A glycine, the one amino acid without a side chain, lay midway along a helix at this binding site, with hydrophobic and charged residues around it. The site belonged to a winged helix-turn-helix transcriptional regulator from Gammaproteobacteria, and the binder was an 83-residue minibinder. Every structure and outcome here came from a model's predictions, not from experiments.

Target sequence: MKDIVFRNDKPENHSGYLLWQITNMRQKLLNNALKKIELTYPQFIIISGIQWLNTNTELVNQVKLIHFTKMDKSVVSSVLKSLEKRGLVIRQVDPLDTRAKTLQLSAEGLSQMKNALAIVKGIDDVFFDESKFDIQQFNSTIIELIKENSD

Starting binder: MTEEEIAADEEYLQRIAERYPEYGQKVLARLAELPPEERDRRRHLVVKILRFFEKVNGDDDEESREKLMKILAEVILERLDRQ

Predicted starting complex, target first:
Amino acid sequence: MKDIVFRNDKPENHSGYLLWQITNMRQKLLNNALKKIELTYPQFIIISGIQWLNTNTELVNQVKLIHFTKMDKSVVSSVLKSLEKRGLVIRQVDPLDTRAKTLQLSAEGLSQMKNALAIVKGIDDVFFDESKFDIQQFNSTIIELIKENSD
Amino acid sequence: MTEEEIAADEEYLQRIAERYPEYGQKVLARLAELPPEERDRRRHLVVKILRFFEKVNGDDDEESREKLMKILAEVILERLDRQ
Repeated sequence: MKDIVFRNDKPENHSGYLLWQITNMRQKLLNNALKKIELTYPQFIIISGIQWLNTNTELVNQVKLIHFTKMDKSVVSSVLKSLEKRGLVIRQVDPLDTRAKTLQLSAEGLSQMKNALAIVKGIDDVFFDESKFDIQQFNSTIIELIKENSD
Repeated sequence: MTEEEIAADEEYLQRIAERYPEYGQKVLARLAELPPEERDRRRHLVVKILRFFEKVNGDDDEESREKLMKILAEVILERLDRQ
């Protein structure tokens, strides 16, 4: 007799396990594709997050970036240091408040973000094919889950 | 899909294949190998991806566009084979 806890219980019945699986599958595809332009998926998330926030706010700092991306603080810090070293992200002191630091993309960082967006669209439009799946309902459910679990 | 949408997709991909002969033709060839009942749908998907590429990267220099088009075509072809 096998483990009675898991007998007749399918992995498909567990939303958390499904999320884990589909997230890992997508991230692997994105990392493999983004590697061709020398980016990792976390690096893409950070550079796109910086540009998105710069479009919608006057000041982008690391705190706002962490909140926006939902990424771990230490991971964001590590990825930012790497992106700065590569010259893709610029960190500047706010001239009106020398204790504050802002983030923006360099010209090279913006160029790399645009290249990454095209690649990500190539993956995601197939992965989330609206002609095969009800992606609108999927998004609606995910949005509600995010809202319910946001502080 | 309407016949007008299908014709527009075909015309667009023909222009892509002329602008990017090596990689655009590979994408066209793969789409032509798809079952007829799936071809219009998958062609439309590819058109949306490539229109986005042209919107964002179309003004890049020729070498940069060709390099990215090669990568994008490889991504598209790999994903189409998995479906």

The binder's third and fourth helices faced the target from Lys114 to Lys132, a stretch that includes that glycine, Gly122, and also reached Lys36. Each variant was compared with the working design, the best one up to that point.

## Positions 53 and 74

F53L+E74S ranked worse. The binder's Glu74 had formed a salt bridge with the target's Lys36, while Phe53 had no stable contact. Serine cannot supply that charge, but the variant had no reliable binding pose, and neither substitution could be singled out.

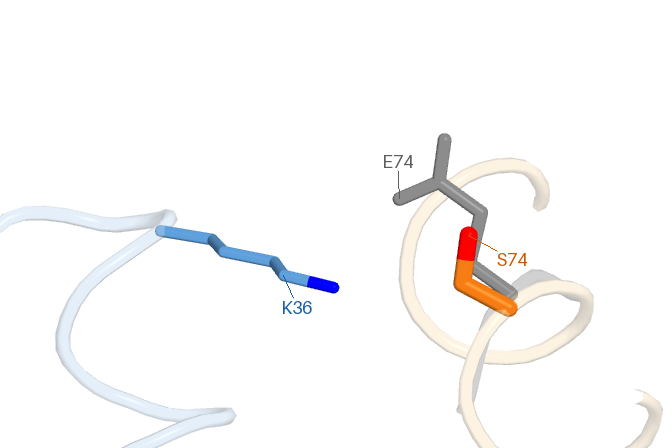
E74S near Lys36, with the old side chain in gray, the new one in orange and target residues in blue. In every panel, a dashed line is a polar contact in that particular model; the text follows the consensus of the predictions, so the two can differ.

## Positions 49 and 53

I49K+F53W was expected to reduce affinity, and the model could not dock it confidently. The binder's Ile49 had rested against the target's Gly122 and Asp125. A charged lysine may suit the surface over a glycine poorly, though the bulky tryptophan could also have interfered.

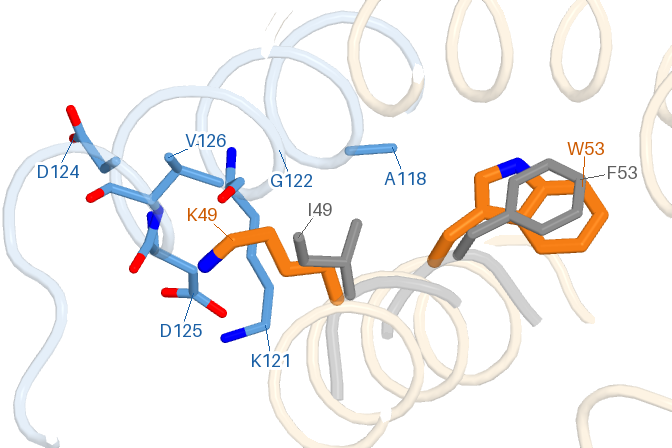
I49K+F53W laid onto the earlier design's pose, near Ala118, Gly122 and Asp125.

## Positions 48 and 72

K48Q+L72W ranked worse, again without a dependable pose. Lys48 had only grazed the target's Lys121 and Asp125, and Leu72 its Ala118 and Ile119. Tryptophan may have needed more room than was available, or the lost charge may have mattered.

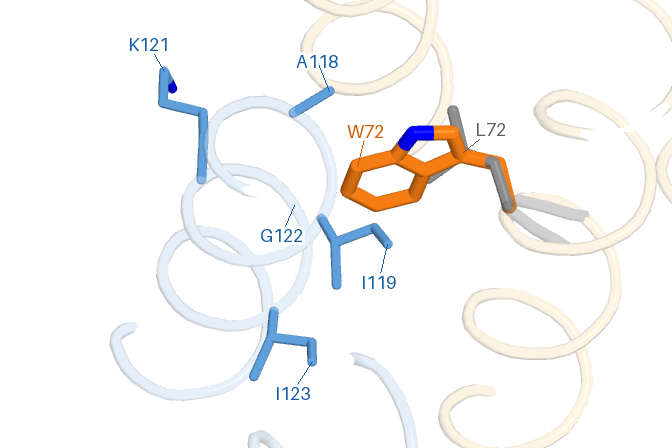
L72W near Ala118, Ile119 and Gly122.

## Position 71

I71L was expected to reduce affinity. Ile71 had packed against the target's Lys36 and Ile119, whereas the leucine variant found no convincing placement. The two side chains differ only in branching, so shape probably mattered here.

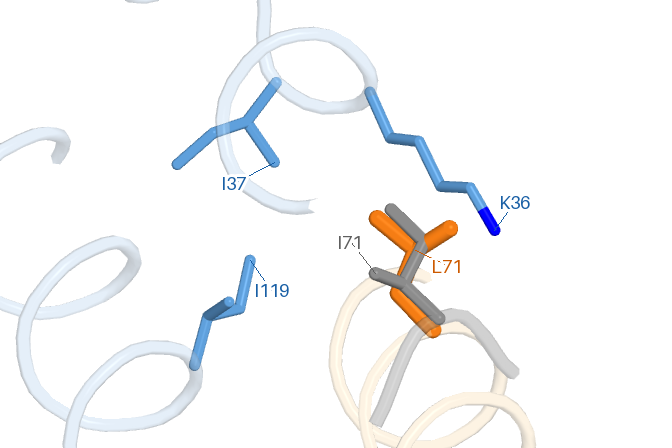
I71L near Lys36, Ile37 and Ile119.

## Positions 56 and 68

V56E+L68K ranked worse and left the pose uncertain. Val56 had leaned on the target's Lys114, and Leu68 on its Asn115 and Ile119. Both substitutions put charges where hydrocarbon had been, which plausibly made the surface harder to bury.

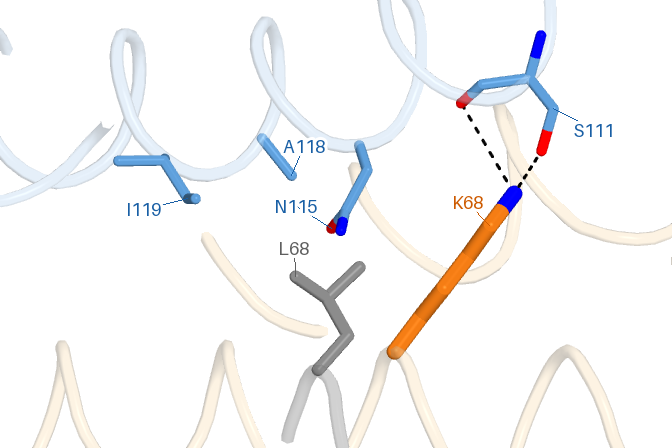
L68K near Asn115, Ala118 and Ile119.

## Positions 45 and 75

L45V+V75I was expected to enhance affinity and became the working design. Leu45 had touched the target's Asp129, while the shorter valine met Asp125. Ile75 kept valine's contact with Ile123 and also reached Ile119, although the binder's Arg79 lost touch with Ile123. Fuller hydrophobic packing was a plausible reason, but the credit belonged to the pair.

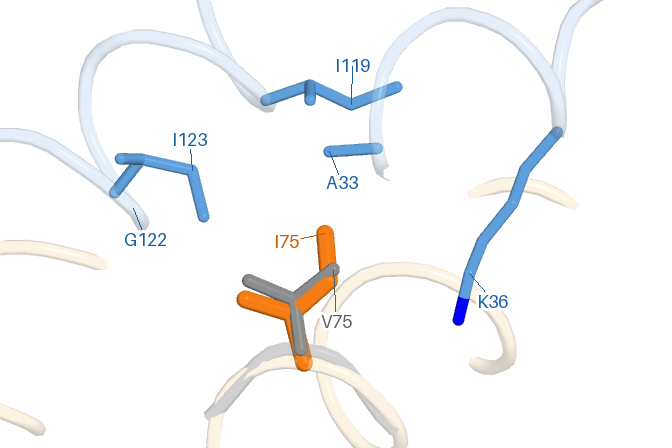
V75I near Ile119, Gly122 and Ile123.

## Position 57

N57L ranked far worse. Asn57 had hydrogen-bonded to the target's Asn115, which leucine's side chain cannot do. With no trustworthy pose for the variant, however, it was unclear whether that bond explained the drop.

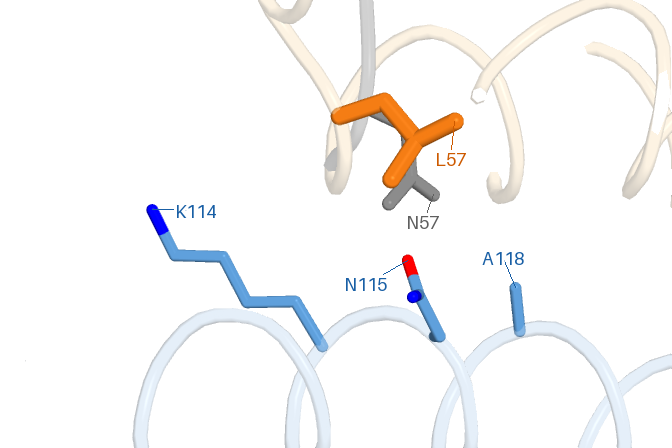
N57L near Lys114, Asn115 and Ala118.

## Positions 46 and 68

V46A+L68I ranked better and was carried forward. Neither valine nor alanine at 46 held a contact, and Ile68 kept the target's Asn115 while giving up Ile119. The gains lay elsewhere: Phe53 met the target's Ala118, Ile75 reached Val126, and Arg79 hydrogen-bonded to Val126's backbone. The pair may have let the helices settle more snugly.

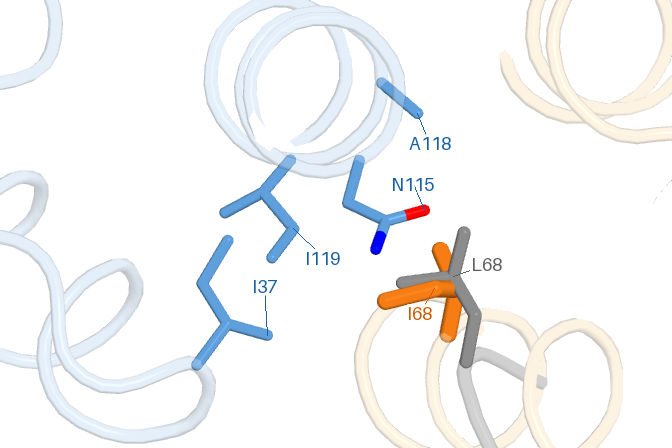
L68I near Ile37, Asn115 and Ile119.

## Position 79

R79Y was expected to enhance affinity greatly, and it joined the working design. Arginine had contacted the target's Val126 and formed a salt bridge with Asp129, but its positive charge sat close to Lys132. Tyrosine packed against Val126 and Asp129 and hydrogen-bonded to the latter, apparently keeping a polar link without the repulsion. The binder's Arg41 also regained its starting salt bridge to Asp129 and hydrogen bond to Ser131, while Ile75 left Val126.

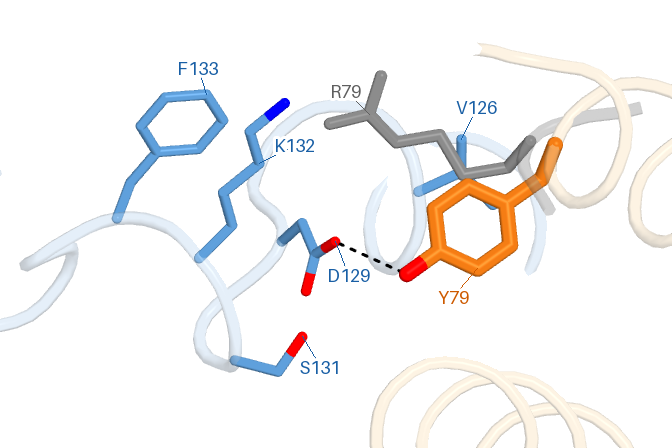
R79Y near Val126, Asp129 and Lys132.

## Position 75

I75A ranked far worse. Isoleucine had packed against the target's Ile123, which alanine hardly reached. A new contact between the binder's Ile68 and the target's Ile119 did not compensate, suggesting that position 75 needed enough hydrocarbon to span the gap.

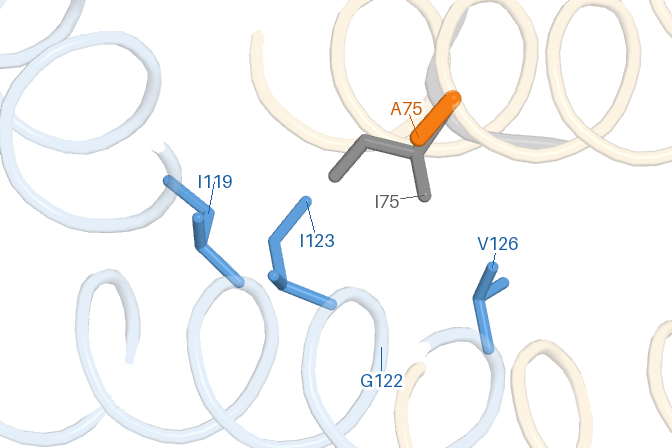
I75A near Ile119, Ile123 and Val126.

## Position 68

With I68Y, affinity was expected to fall. Isoleucine had touched the target's Asn115; tyrosine added packing on Ile37 and hydrogen bonds to Gln112 and Asn115. Despite these and other gains, the binder's Val45 left Asp125, and its Asp60 lost a salt bridge with the target's Lys114. Accommodating the ring may have disturbed the wider fit.

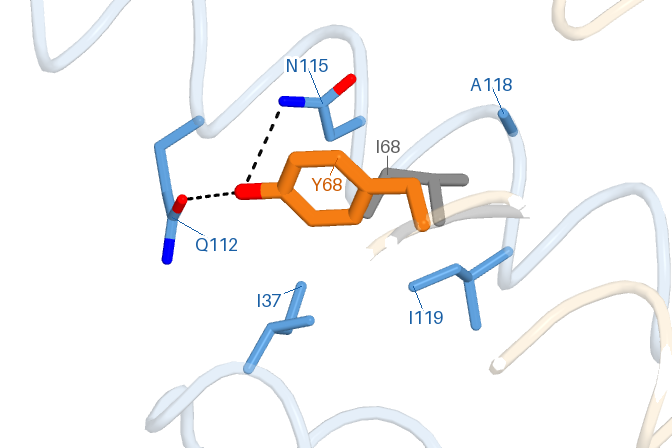
I68Y near Ile37, Gln112 and Asn115.

## Positions 52 and 79

F52A+Y79F ranked far worse, and the binder shifted on the target. Phe52 had covered the target's Leu117, Ala118 and Lys121, but alanine kept only Lys121. Phe79, lacking the hydroxyl that had bonded to Asp129, moved from Val126 and Asp129 to Leu29. The binder's Arg41 lost Asp129 and Ser131 and ended up near the like-charged Lys132. Either substitution could have loosened the pose.

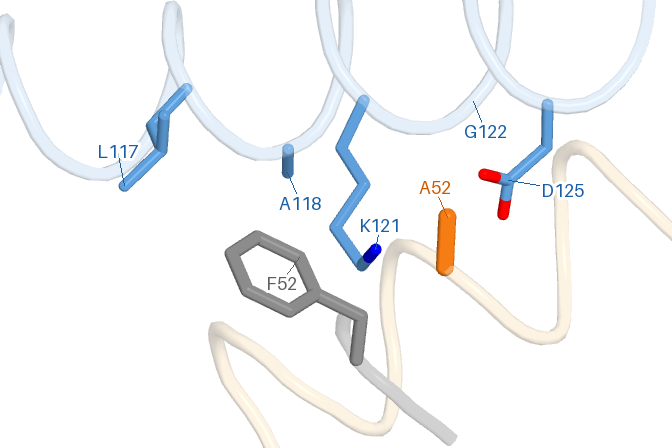
F52A near Leu117, Ala118 and Lys121.

## Positions 53 and 83

F53L+Q83L was expected to reduce affinity. Leucine at 53 only brushed the target's Ala118, where phenylalanine had packed, and position 83 stayed marginal to Lys132. The Asp60 bridge to the target's Lys114 also disappeared. Both variants containing F53L had now fared worse, though neither isolated it.

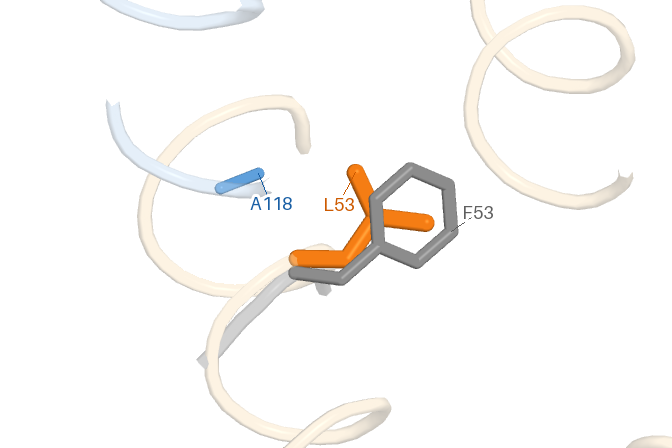
F53L near Ala118.

## Position 57 in a new background

N57L, tried on the updated working design, ranked about the same and was not kept. Leucine traded the hydrogen bond with the target's Asn115 for packing against Lys114. That bond was therefore not always essential, and the substitution's cost seemed to depend on the rest of the binder.

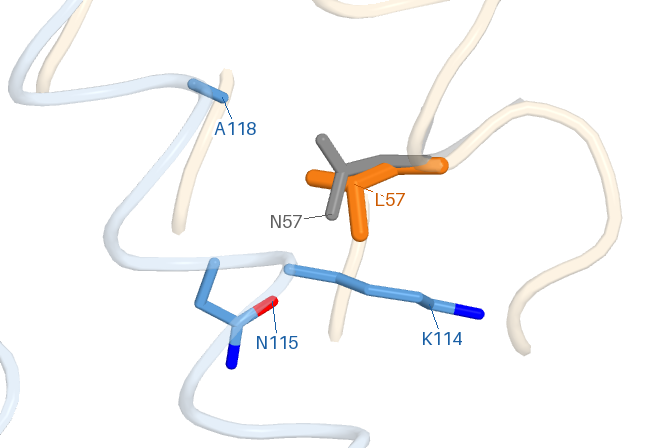
N57L near Lys114, Asn115 and Ala118.

## Positions 49 and 56

I49Y+V56Y was expected to reduce affinity sharply, and no credible pose emerged. Ile49 had lain against the target's Gly122 and Asp125, and Val56 against Lys114. Large rings in place of these compact side chains may have held the helices apart.

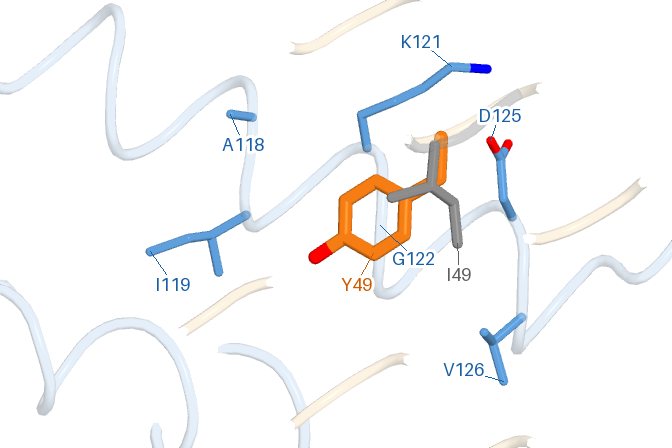
I49Y near Lys121, Gly122 and Asp125.

## Positions 41 and 68

R41Q+I68E ranked far worse. Gln41 still touched the target's Ser131 but lost arginine's hydrogen bond to it and the salt bridge to Asp129. Glu68 kept Asn115 and brought a charge against the hydrophobic Ile119, while the binder's Asp60 parted from Lys114. Both lost pairing and a poorly placed charge were plausible causes.

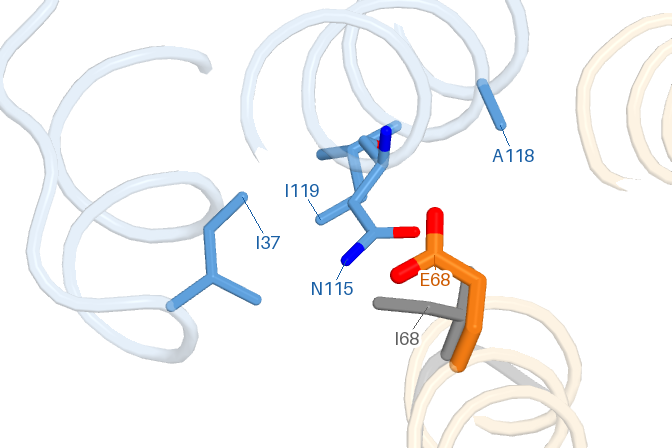
I68E near Ile37, Asn115 and Ile119.

## Positions 56 and 68 with other side chains

For V56I+I68F, a large loss of affinity was expected. Ile56 extended valine's reach from the target's Lys114 to Leu117 and Ala118, and Phe68 added Ile37, Ala118 and Ile119 to Asn115. Yet Arg41 lost its hydrogen bond to the target's Ser131, Ile49 left Asp125, and Asp60 left Lys114. Extra bulk at one end probably unsettled the rest.

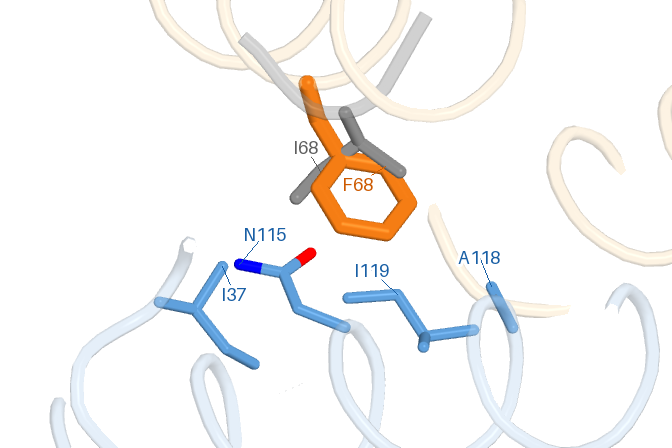
I68F near Ile37, Ala118 and Ile119.

## Positions 49 and 57

I49Q+N57Y ranked worse. Gln49 retained isoleucine's packing and hydrogen-bonded to the backbone of the target's Gly122. Tyr57 kept a bond to Asn115, added one to Lys114's backbone, and packed on Lys114 and Ala118. Meanwhile, Phe52 lost the target's Leu117 and Val45 lost Asp125. New hydrogen bonds must repay the cost of shedding water, and these may not have offset the lost packing.

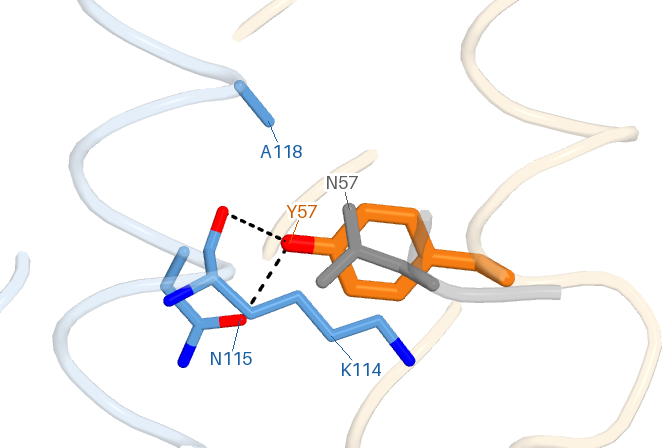
N57Y near Lys114, Asn115 and Ala118.

## Positions 57 and 82

N57E+R82L was expected to reduce affinity. Glu57 dropped the hydrogen bond to the target's Asn115 and, unlike leucine, gained nothing in exchange. Leu82 lost arginine's faint contact with Val126, and the binder's Asp60 no longer paired with Lys114. The two substitutions' effects could not be separated.

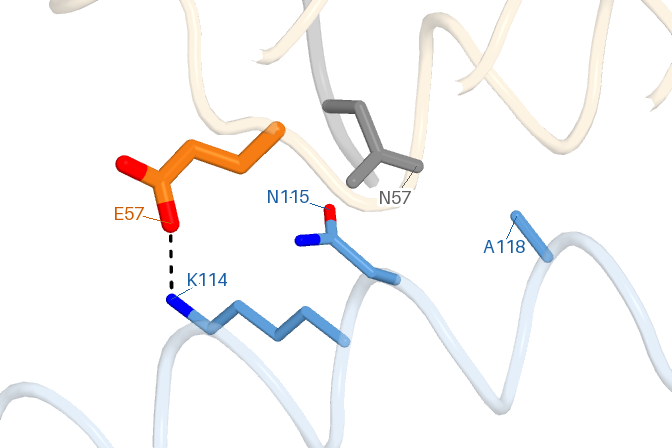
N57E near Lys114, Asn115 and Ala118.

## What the predictions favored

The best design overall carried L45V+V46A+L68I+V75I+R79Y. It ranked far better than the starting binder, and its interface was confidently predicted.

Final binder: MTEEEIAADEEYLQRIAERYPEYGQKVLARLAELPPEERDRRRHVAVKILRFFEKVNGDDDEESREKIMKILAEIILEYLDRQ

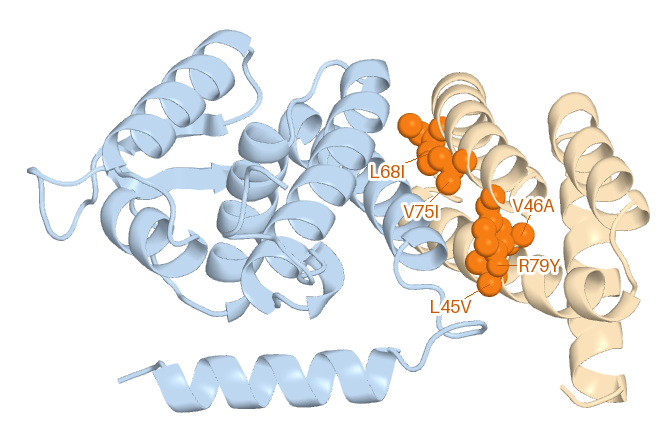
The final complex, with the target in pale blue, the binder in pale orange and side chains that differ from the start as orange spheres.

The predictions favored a closely fitted hydrophobic center. The binder's Ile49 lay over the target's Gly122, Phe52 covered Leu117, Ala118 and Lys121, and Phe53 and Leu72 met Ala118. Isoleucine was preferred over leucine at 71, against the target's Ile119, and over alanine at 75, against Ile123. Compact aliphatic side chains suited 45, 56 and 68, though that evidence came mostly from paired substitutions.

Polar contacts framed this center. The clearest single gain was tyrosine at 79, packing on the target's Val126 and bonding to Asp129, which also paired with the binder's Arg41. The binder's Lys48, Asp60 and Glu74 complemented the target's Glu130, Lys114 and Lys36, respectively. Position 57 accepted asparagine or, in the later background, leucine.

The predictions argued against aromatic rings or charges at 49, 56 and 68, trimming 52 or 75 to alanine, and positive charge beside the target's Lys132. They favored substitutions that preserved the fit along the whole site over those that gained local contacts at its expense.